# Fitting a minibinder to an acidic, helical face of a HEPN domain-containing protein

A surface that mixes acidic and nonpolar side chains poses a double problem: a binder must shield the greasy parts from water while leaving each carboxylate either solvated or paired with a polar partner. A largely helical, glutamate-rich face of a HEPN domain-containing protein from Bacillota posed this problem to a 63-residue minibinder.

Target sequence: MSDIQLKHDLARAKMEKAREAWEEALWCFKGEKYPATVNRLYYSMYRACLAVLTFESKIPVKHTAVIGHVNKKYVKQGLLPTELGRFLHRLQTARVEGDYKGKEFTREEVEELIAYGETALTVIENLVNKVIFQYKELNGSSELD

Starting design: SDQERYERIKREFKETLAEAERAGSARLASFMRFFFAALAAVDPEAQEYLYRTYRRHVPKFLR

A model of the two together, with the target as the first chain:
């Protein structure tokens, strides 16, 4: 398996893990476990951001730094919407409030986060597909020899 | 065509956003601004999925 194919498969696997966390969030929501829902939404976004960065030579180890790196590289450069960057920050804050500060979320608050989250995940996955395509275009012809 | 569908969705979105702002629904207006930005950032196949997603979630902001 070529290095390009390995990286492609890795990016896809990370996106699959992001979708798994998304489904976990929906199950937690159905069970009215709202802090757990927020936690799973956050890790869904984190894993999707990690997939975007698969082809980077150096990425941050901490999950909160991964989101910050995507903001710096993509949101601040106009390649992702500013609104997406704000949502990722809001979700990161909400996750801390739920996990470590005992915040009780209303159903309405979590429904709102799910609506933003589904929209965000779609945008990030679209970017993952673009990054995979660009990487294969830059490197694929040299491996076909 | 994909471009015609996008332009139609964009027009419908602007009309709905104006209604949300006239009604004073800051939560709906904020979500709609996010959705429009997302719609502009993705390819046509993802735009169709986003539009279905939007329609599913909008009622949650009207309560």
């Amino acid at each position: 398996m070529s290095d390009i194919q390995l990286k492609h498969d890795l990016a896809r696997a990370k996106m699959e893990k992001a979708r798994e966390a998304w489904e976990e969030a929906l199950w937690c929501f159905k069970g009215e476990k709202y802090p757990a829902t927020v936690n799973r939404l956050y890790y869904s976004m984190y894993r999707a951001c990690l997939a975007v960065l698969t082809f980077e030579s150096k990425i941050p180890v901490k999950h909160t730094a991964v989101i910050g790196h995507v903001n710096k590289k993509y949101v601040k450069q106009g390649l992702l919407p500013t609104e997406l960057g704000r949502f990722l920050h809001r979700l990161q804050t909400a996750r801390v409030e739920g996990d470590y500060k005992g915040k009780e979320f209303t159903r309405e608050e979590v429904e709102e986060l799910i609506a933003y989250g589904e929209t965000a995940l779609t945008v990030i996955e679209n970017l993952v597909n673009k990054v995979i395509f660009q990487y294969k275009e830059l490197n694929g012809s040299s491996e076909l020899d | 065509s994909d471009q015609e569908r996008y332009e139609r969705i964009k027009r419908e979105f602007k009309e709905t956003l104006a209604e949300a702002e006239r009604a004073g629904s800051a939560r709906l207006a904020s979500f709609m601004r996010f959705f429009f930005a997302a719609l502009a950032a993705v390819d046509p196949e993802a735009q169709e999925y986003l539009y279905r997603t939007y329609r599913r979630h909008v009622p949650k902001f009207l309560r």

Every structure and binding outcome here came from prediction, and none from measurement. Each round made one or two swaps in the parent, meaning the best design up to that point, and compared the variant with it.

## Round 1: Y49A

With Y49A adopted, the binder was predicted to hold the target as before. In the binder's third helix, Y49 had hydrogen-bonded to target E118 and rested against T122. Alanine only grazed T122, while binder A46 settled against target N126. The tyrosine appeared dispensable, but removing it brought no advantage, so the parent stayed.

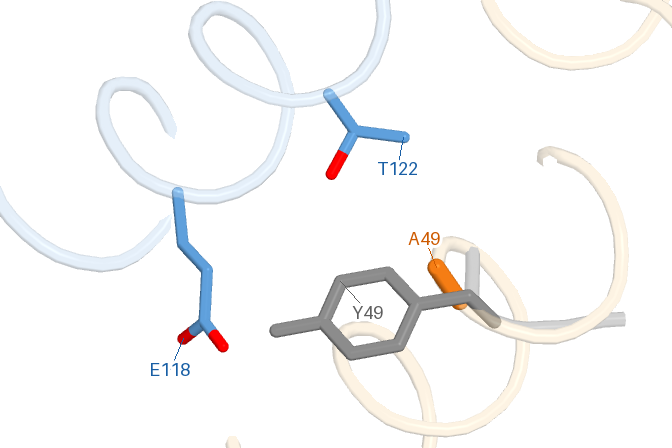
Y49A beside target E118 and T122, with the old side chain gray, the new one orange and target residues blue. Each close-up shows one of several predicted models, with close polar atoms joined by dashes; the text goes by what most predictions agree on, which may be fewer bonds.

## Round 2: K14Q

The K14Q variant was computed to be about as good a binder as the parent. Position 14 lay in the binder's first helix, where neither lysine nor glutamine made lasting contact with the target. Elsewhere, binder R27 lost its packing and salt bridge with target E108, suggesting that this pairing contributed little. The swap was dropped.

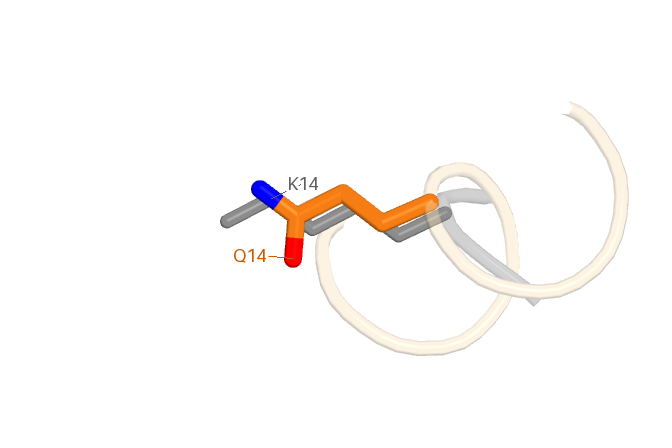
K14Q, with no target residue near enough to be drawn.

## Round 3: F36L

For F36L, the predicted result was a large gain in binding over the parent. Neither side chain at this position in the binder's second helix steadily touched the target, so direct contacts did not explain it. Neighboring F35 came to rest on target T119, while binder R27 let go of target E108 and binder F61 left target Y116.

Leucine is smaller than phenylalanine and well suited to helices, so it may have eased the binder's own packing and changed how the helix was seated. This variant became the parent.

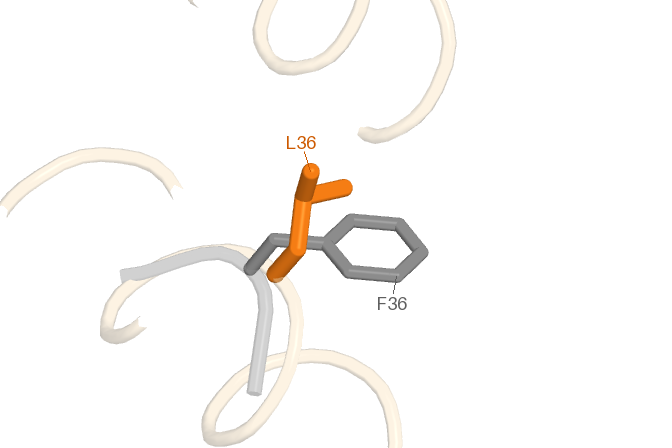
F36L, with no target residue within drawing range.

## Round 4: F34V and A46Q

With F34V and A46Q in place, modelled binding was far weaker than the parent's. From the second helix, F34 had reached target E83, L84, Y116, T119 and A120. Valine kept most of those neighbors but lost A120. In the third helix, Q46 leaned on target T122, which alanine had only brushed, and binder D43 lost its backbone hydrogen bond to target N126.

Short, beta-branched valine plausibly underfilled the space left by the ring, although the paired swaps prevented blaming it alone. Both were discarded.

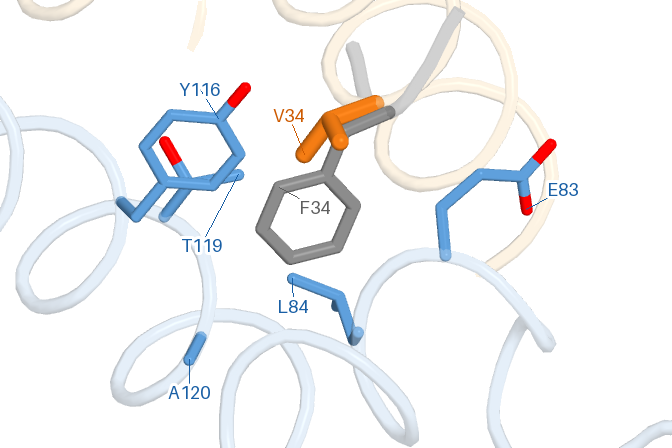
F34V among target E83, L84, Y116, T119 and A120.

## Round 5: A38L and K60R

The swaps were A38L and K60R, and their predicted effect was a looser hold on the target. In the second helix, L38 pressed against target P81, T119 and V123, which alanine had merely skimmed. In the third, R60 formed a salt bridge with target E111. Binder L50 also reached target V123, and binder D43 exchanged its backbone hydrogen bond to target N126 for another hydrogen bond to that residue.

However, binder F34 lost target L84 and A120 and met F87 instead. The bulkier leucine may have displaced the ring, though its effect was not separated from the arginine's. The parent was retained.

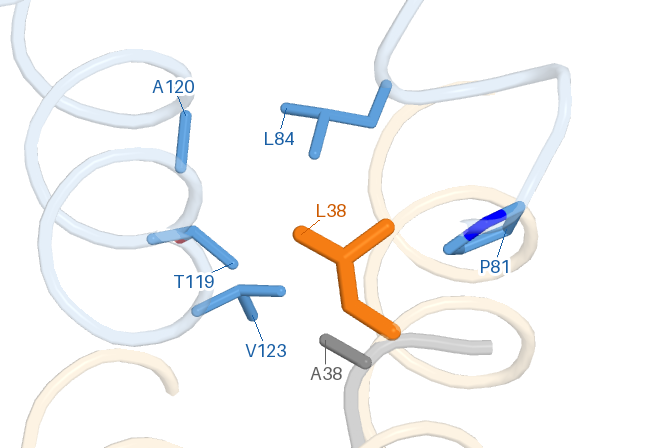
A38L facing target P81, L84, T119, A120 and V123.

## Round 6: F35L and Y49A

Once F35L and Y49A were introduced, the binder was predicted to grip the target more tightly. L35, in the second helix, kept the phenylalanine's contact with target T119. A49 again gave up the hydrogen bond to target E118, but this time binder T53 supplied one.

Y49A alone had been neutral, which hinted at a role for F35L. That comparison used an earlier parent, however, so the credit belonged to the pair. Both swaps joined F36L in the new parent.

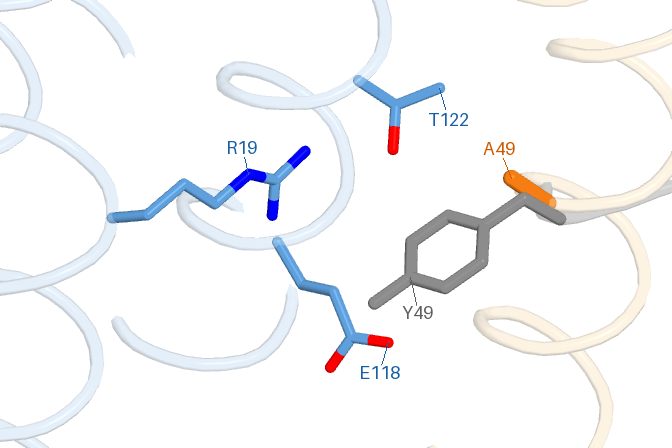
Y49A with target R19, E118 and T122.

## Round 7: L50I and T53I

The variant carrying L50I and T53I bound about as well as the parent in the prediction. Both positions lay in the third helix. I50 kept target T122 but lost T119, and I53 stayed against target E118 without a hydroxyl to bond to it. Neither lost contact seemed essential, and the parent stood.

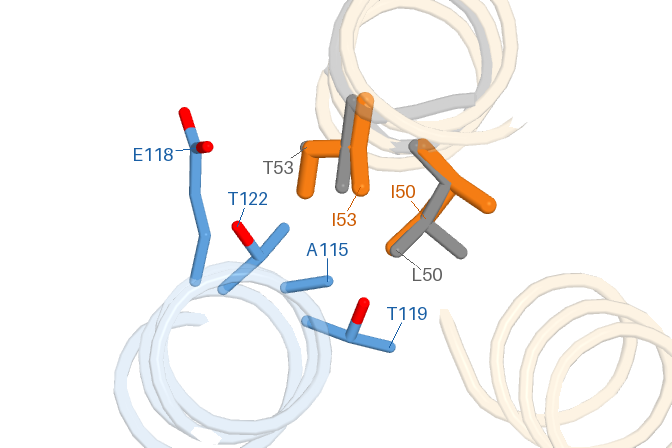
T53I and L50I opposite target A115, E118, T119 and T122.

## Round 8: R33K

For R33K, computed binding came out level with the parent's. Arginine and lysine alike made only glancing contact with target E83 from the second helix. Keeping the positive charge at such a peripheral position probably left little for the target to distinguish. The swap was not kept.

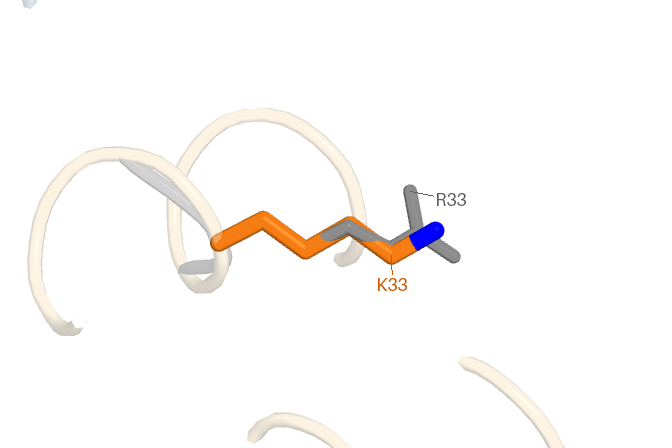
R33K, with no target residue close enough to appear.

## Round 9: F31M and R56E

With F31M and R56E in place, predicted binding was about the same as the parent's. In the second helix, flexible, nonpolar methionine preserved the packing against target A115 and Y116, along with the backbone hydrogen bond to Y116. In the third, R56E replaced a salt bridge to target E118 with a nearby like charge.

That would ordinarily be unfavorable. Water may have screened the repulsion, or one swap may have offset the other. Neither was carried forward.

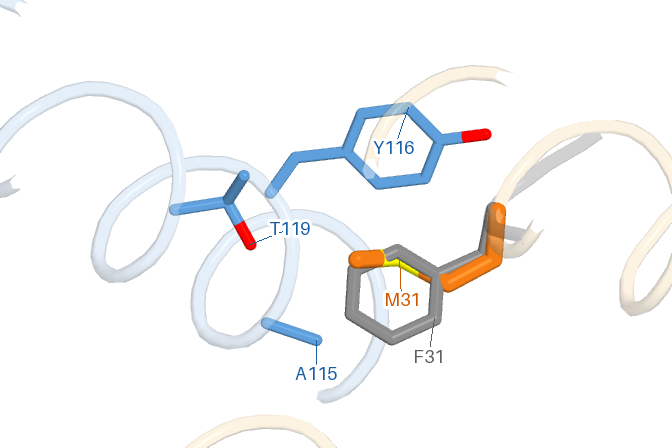
F31M against target A115, Y116 and T119.

## Round 10: D43G

The swap was D43G, and the modelled hold was neither tighter nor looser. In the loop between the second and third helices, aspartate had scarcely reached target N126 and K130. Glycine made a backbone hydrogen bond to N126, but its greater flexibility may have cancelled any benefit. The parent remained.

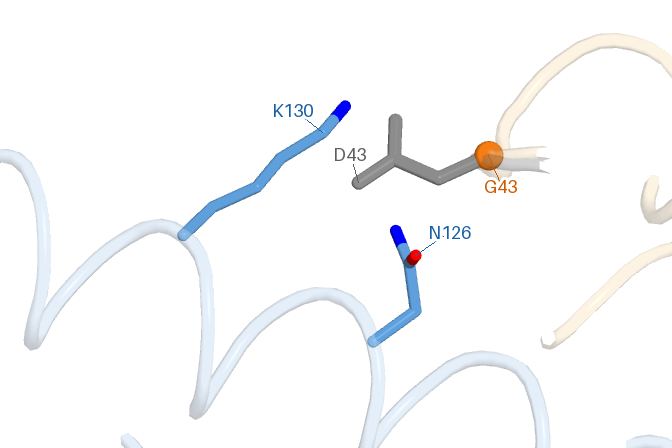
D43G near target N126 and K130.

## Round 11: F34Y and H57N

After F34Y and H57N, the binder was expected to bind much as before. Y34 retained the ring's packing with target E83, L84, Y116 and T119, and hydrogen-bonded to the backbone of Y116 and A120. In the third helix, N57 reproduced histidine's contact with target A115 and its hydrogen bond to E118.

Binder S30 lost its hydrogen bond to target Y116. That loss, together with the cost of stripping water from a hydroxyl, may have balanced the new bonds. Both swaps were set aside.

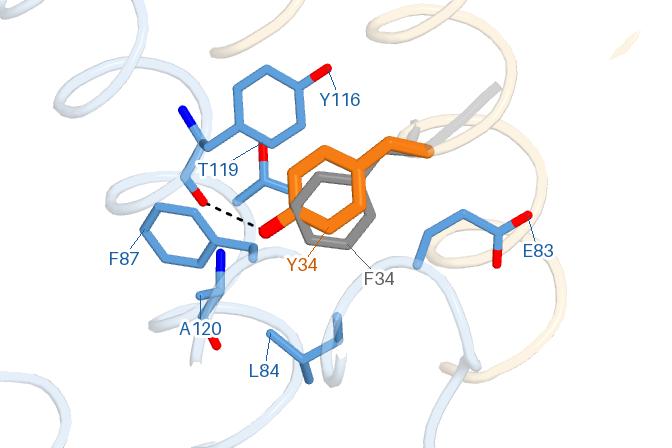
F34Y surrounded by target E83, L84, F87, Y116, T119 and A120.

## Round 12: F61Y

The F61Y variant was predicted to be as good a binder as the parent. Near the end of the third helix, phenylalanine had lain against target E112 and A115, whereas tyrosine hydrogen-bonded to E112. This looked like an even trade of packing for a polar contact, and F61 stayed.

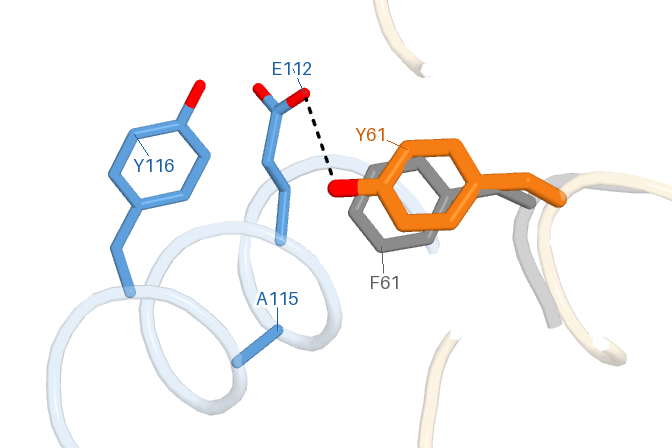
F61Y beside target E112, A115 and Y116.

## Round 13: T53I

For T53I alone, the computed result was parity with the parent. As in round 7, isoleucine touched target E118 without hydrogen-bonding to it. Binder L35 also lost contact with target T119. The tolerance suggested that the threonine's hydrogen bond was not the main source of the predicted gain in round 6. The parent was unchanged.

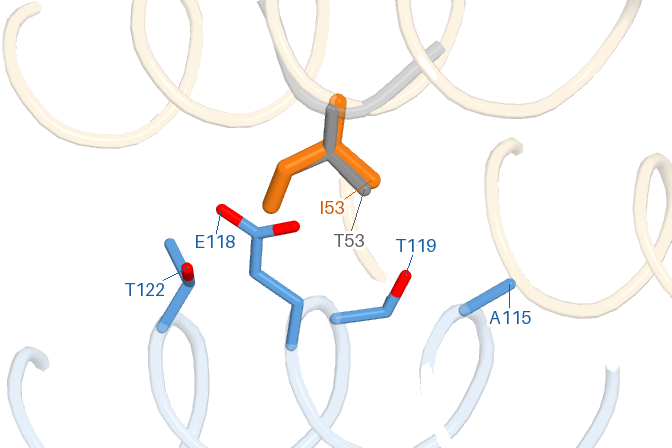
T53I with target A115, E118, T119 and T122.

## Round 14: A46N

With A46N in place, modelled binding roughly matched the parent's. Alanine had nestled against target N126, while asparagine hydrogen-bonded to it and extended to T122. Meanwhile binder A41 lost its backbone hydrogen bond to target K130, possibly offsetting the additions. Alanine was retained.

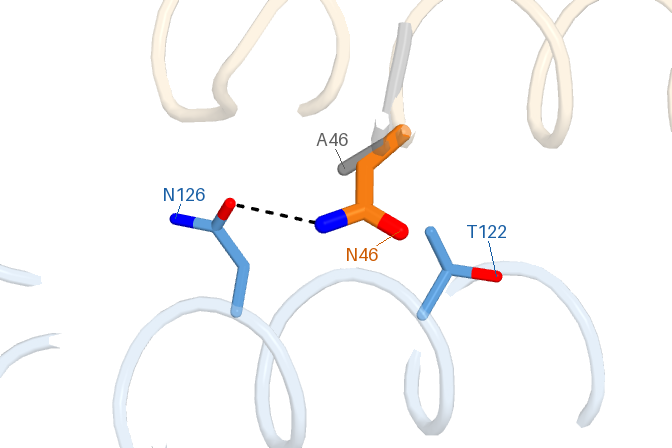
A46N next to target T122 and N126.

## Round 15: A37T

The swap was A37T, and the predicted grip neither tightened nor loosened. From the second helix, threonine kept alanine's contact with target P81 and added packing and a hydrogen bond with E83. A carboxylate at the interface edge can bond to water too, so the new partner probably offered little advantage. The swap was left out.

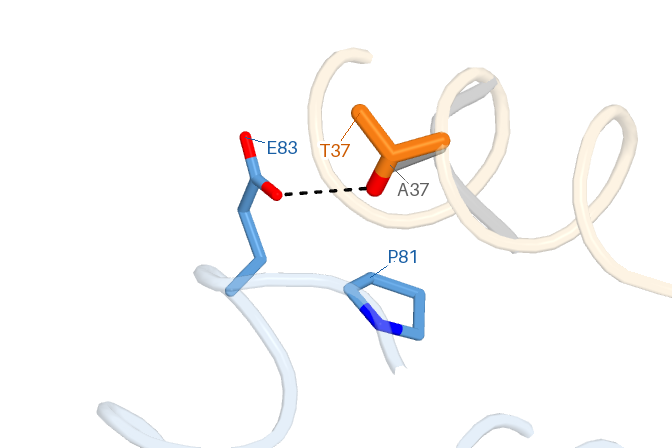
A37T beside target P81 and E83.

## Round 16: A41V

With A41V introduced, the binder was predicted to hold the target as before. At the end of the second helix, valine rested on target L79 in place of P81 and kept the backbone hydrogen bond to K130. Binder A37 gained contact with target E83, and binder D43 formed a salt bridge with target K130. This edge apparently accommodated either arrangement, and the parent stayed.

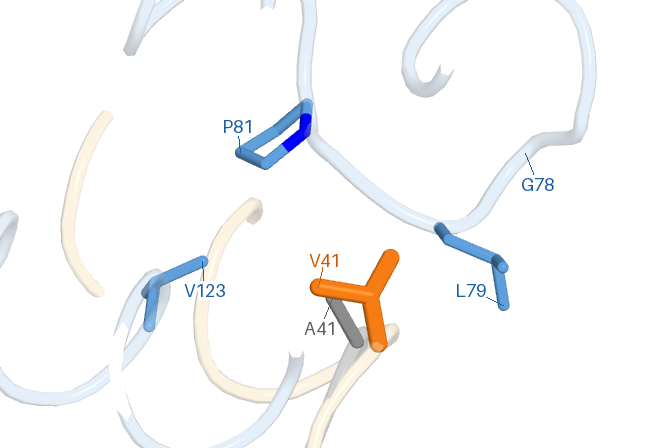
A41V near target G78, L79, P81 and V123.

## The best design and what the predictions favored

The best design was the round 6 variant, which carried F35L, F36L and Y49A and was predicted to bind far better than the start, with a confidently modelled interface.

Final sequence: SDQERYERIKREFKETLAEAERAGSARLASFMRFLLAALAAVDPEAQEALYRTYRRHVPKFLR

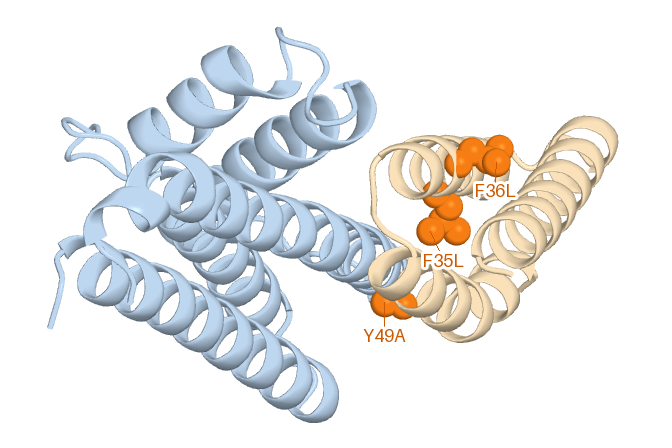
The final complex, with the target pale blue, the binder pale orange and the side chains changed by F35L, F36L and Y49A as orange spheres.

The predictions favored a nonpolar center built on the binder's second helix. F34 spanned target E83, L84, Y116, T119 and A120, while binder F31 covered target A115 and Y116. In paired swaps, position 34 tolerated another aromatic ring and position 31 accepted methionine. Leucine was preferred to phenylalanine at 36, despite making no steady target contact, and leucine at 35 was favored together with alanine at 49.

Binder A37, A41, V42, A46, L50 and F61 extended the packing. Binder R27 paired with target E112, and binder T53, R56 and H57 gave target E118 polar partners. These surrounding contacts were forgiving where tested, and extra hydrogen bonds or salt bridges brought no predicted gain.

The predictions disfavored the variants that shrank binder position 34 or enlarged position 38, though each carried a second swap. On that evidence, the safer design kept an aromatic ring at 34, a small side chain beside it at 38, and leucines at 35 and 36.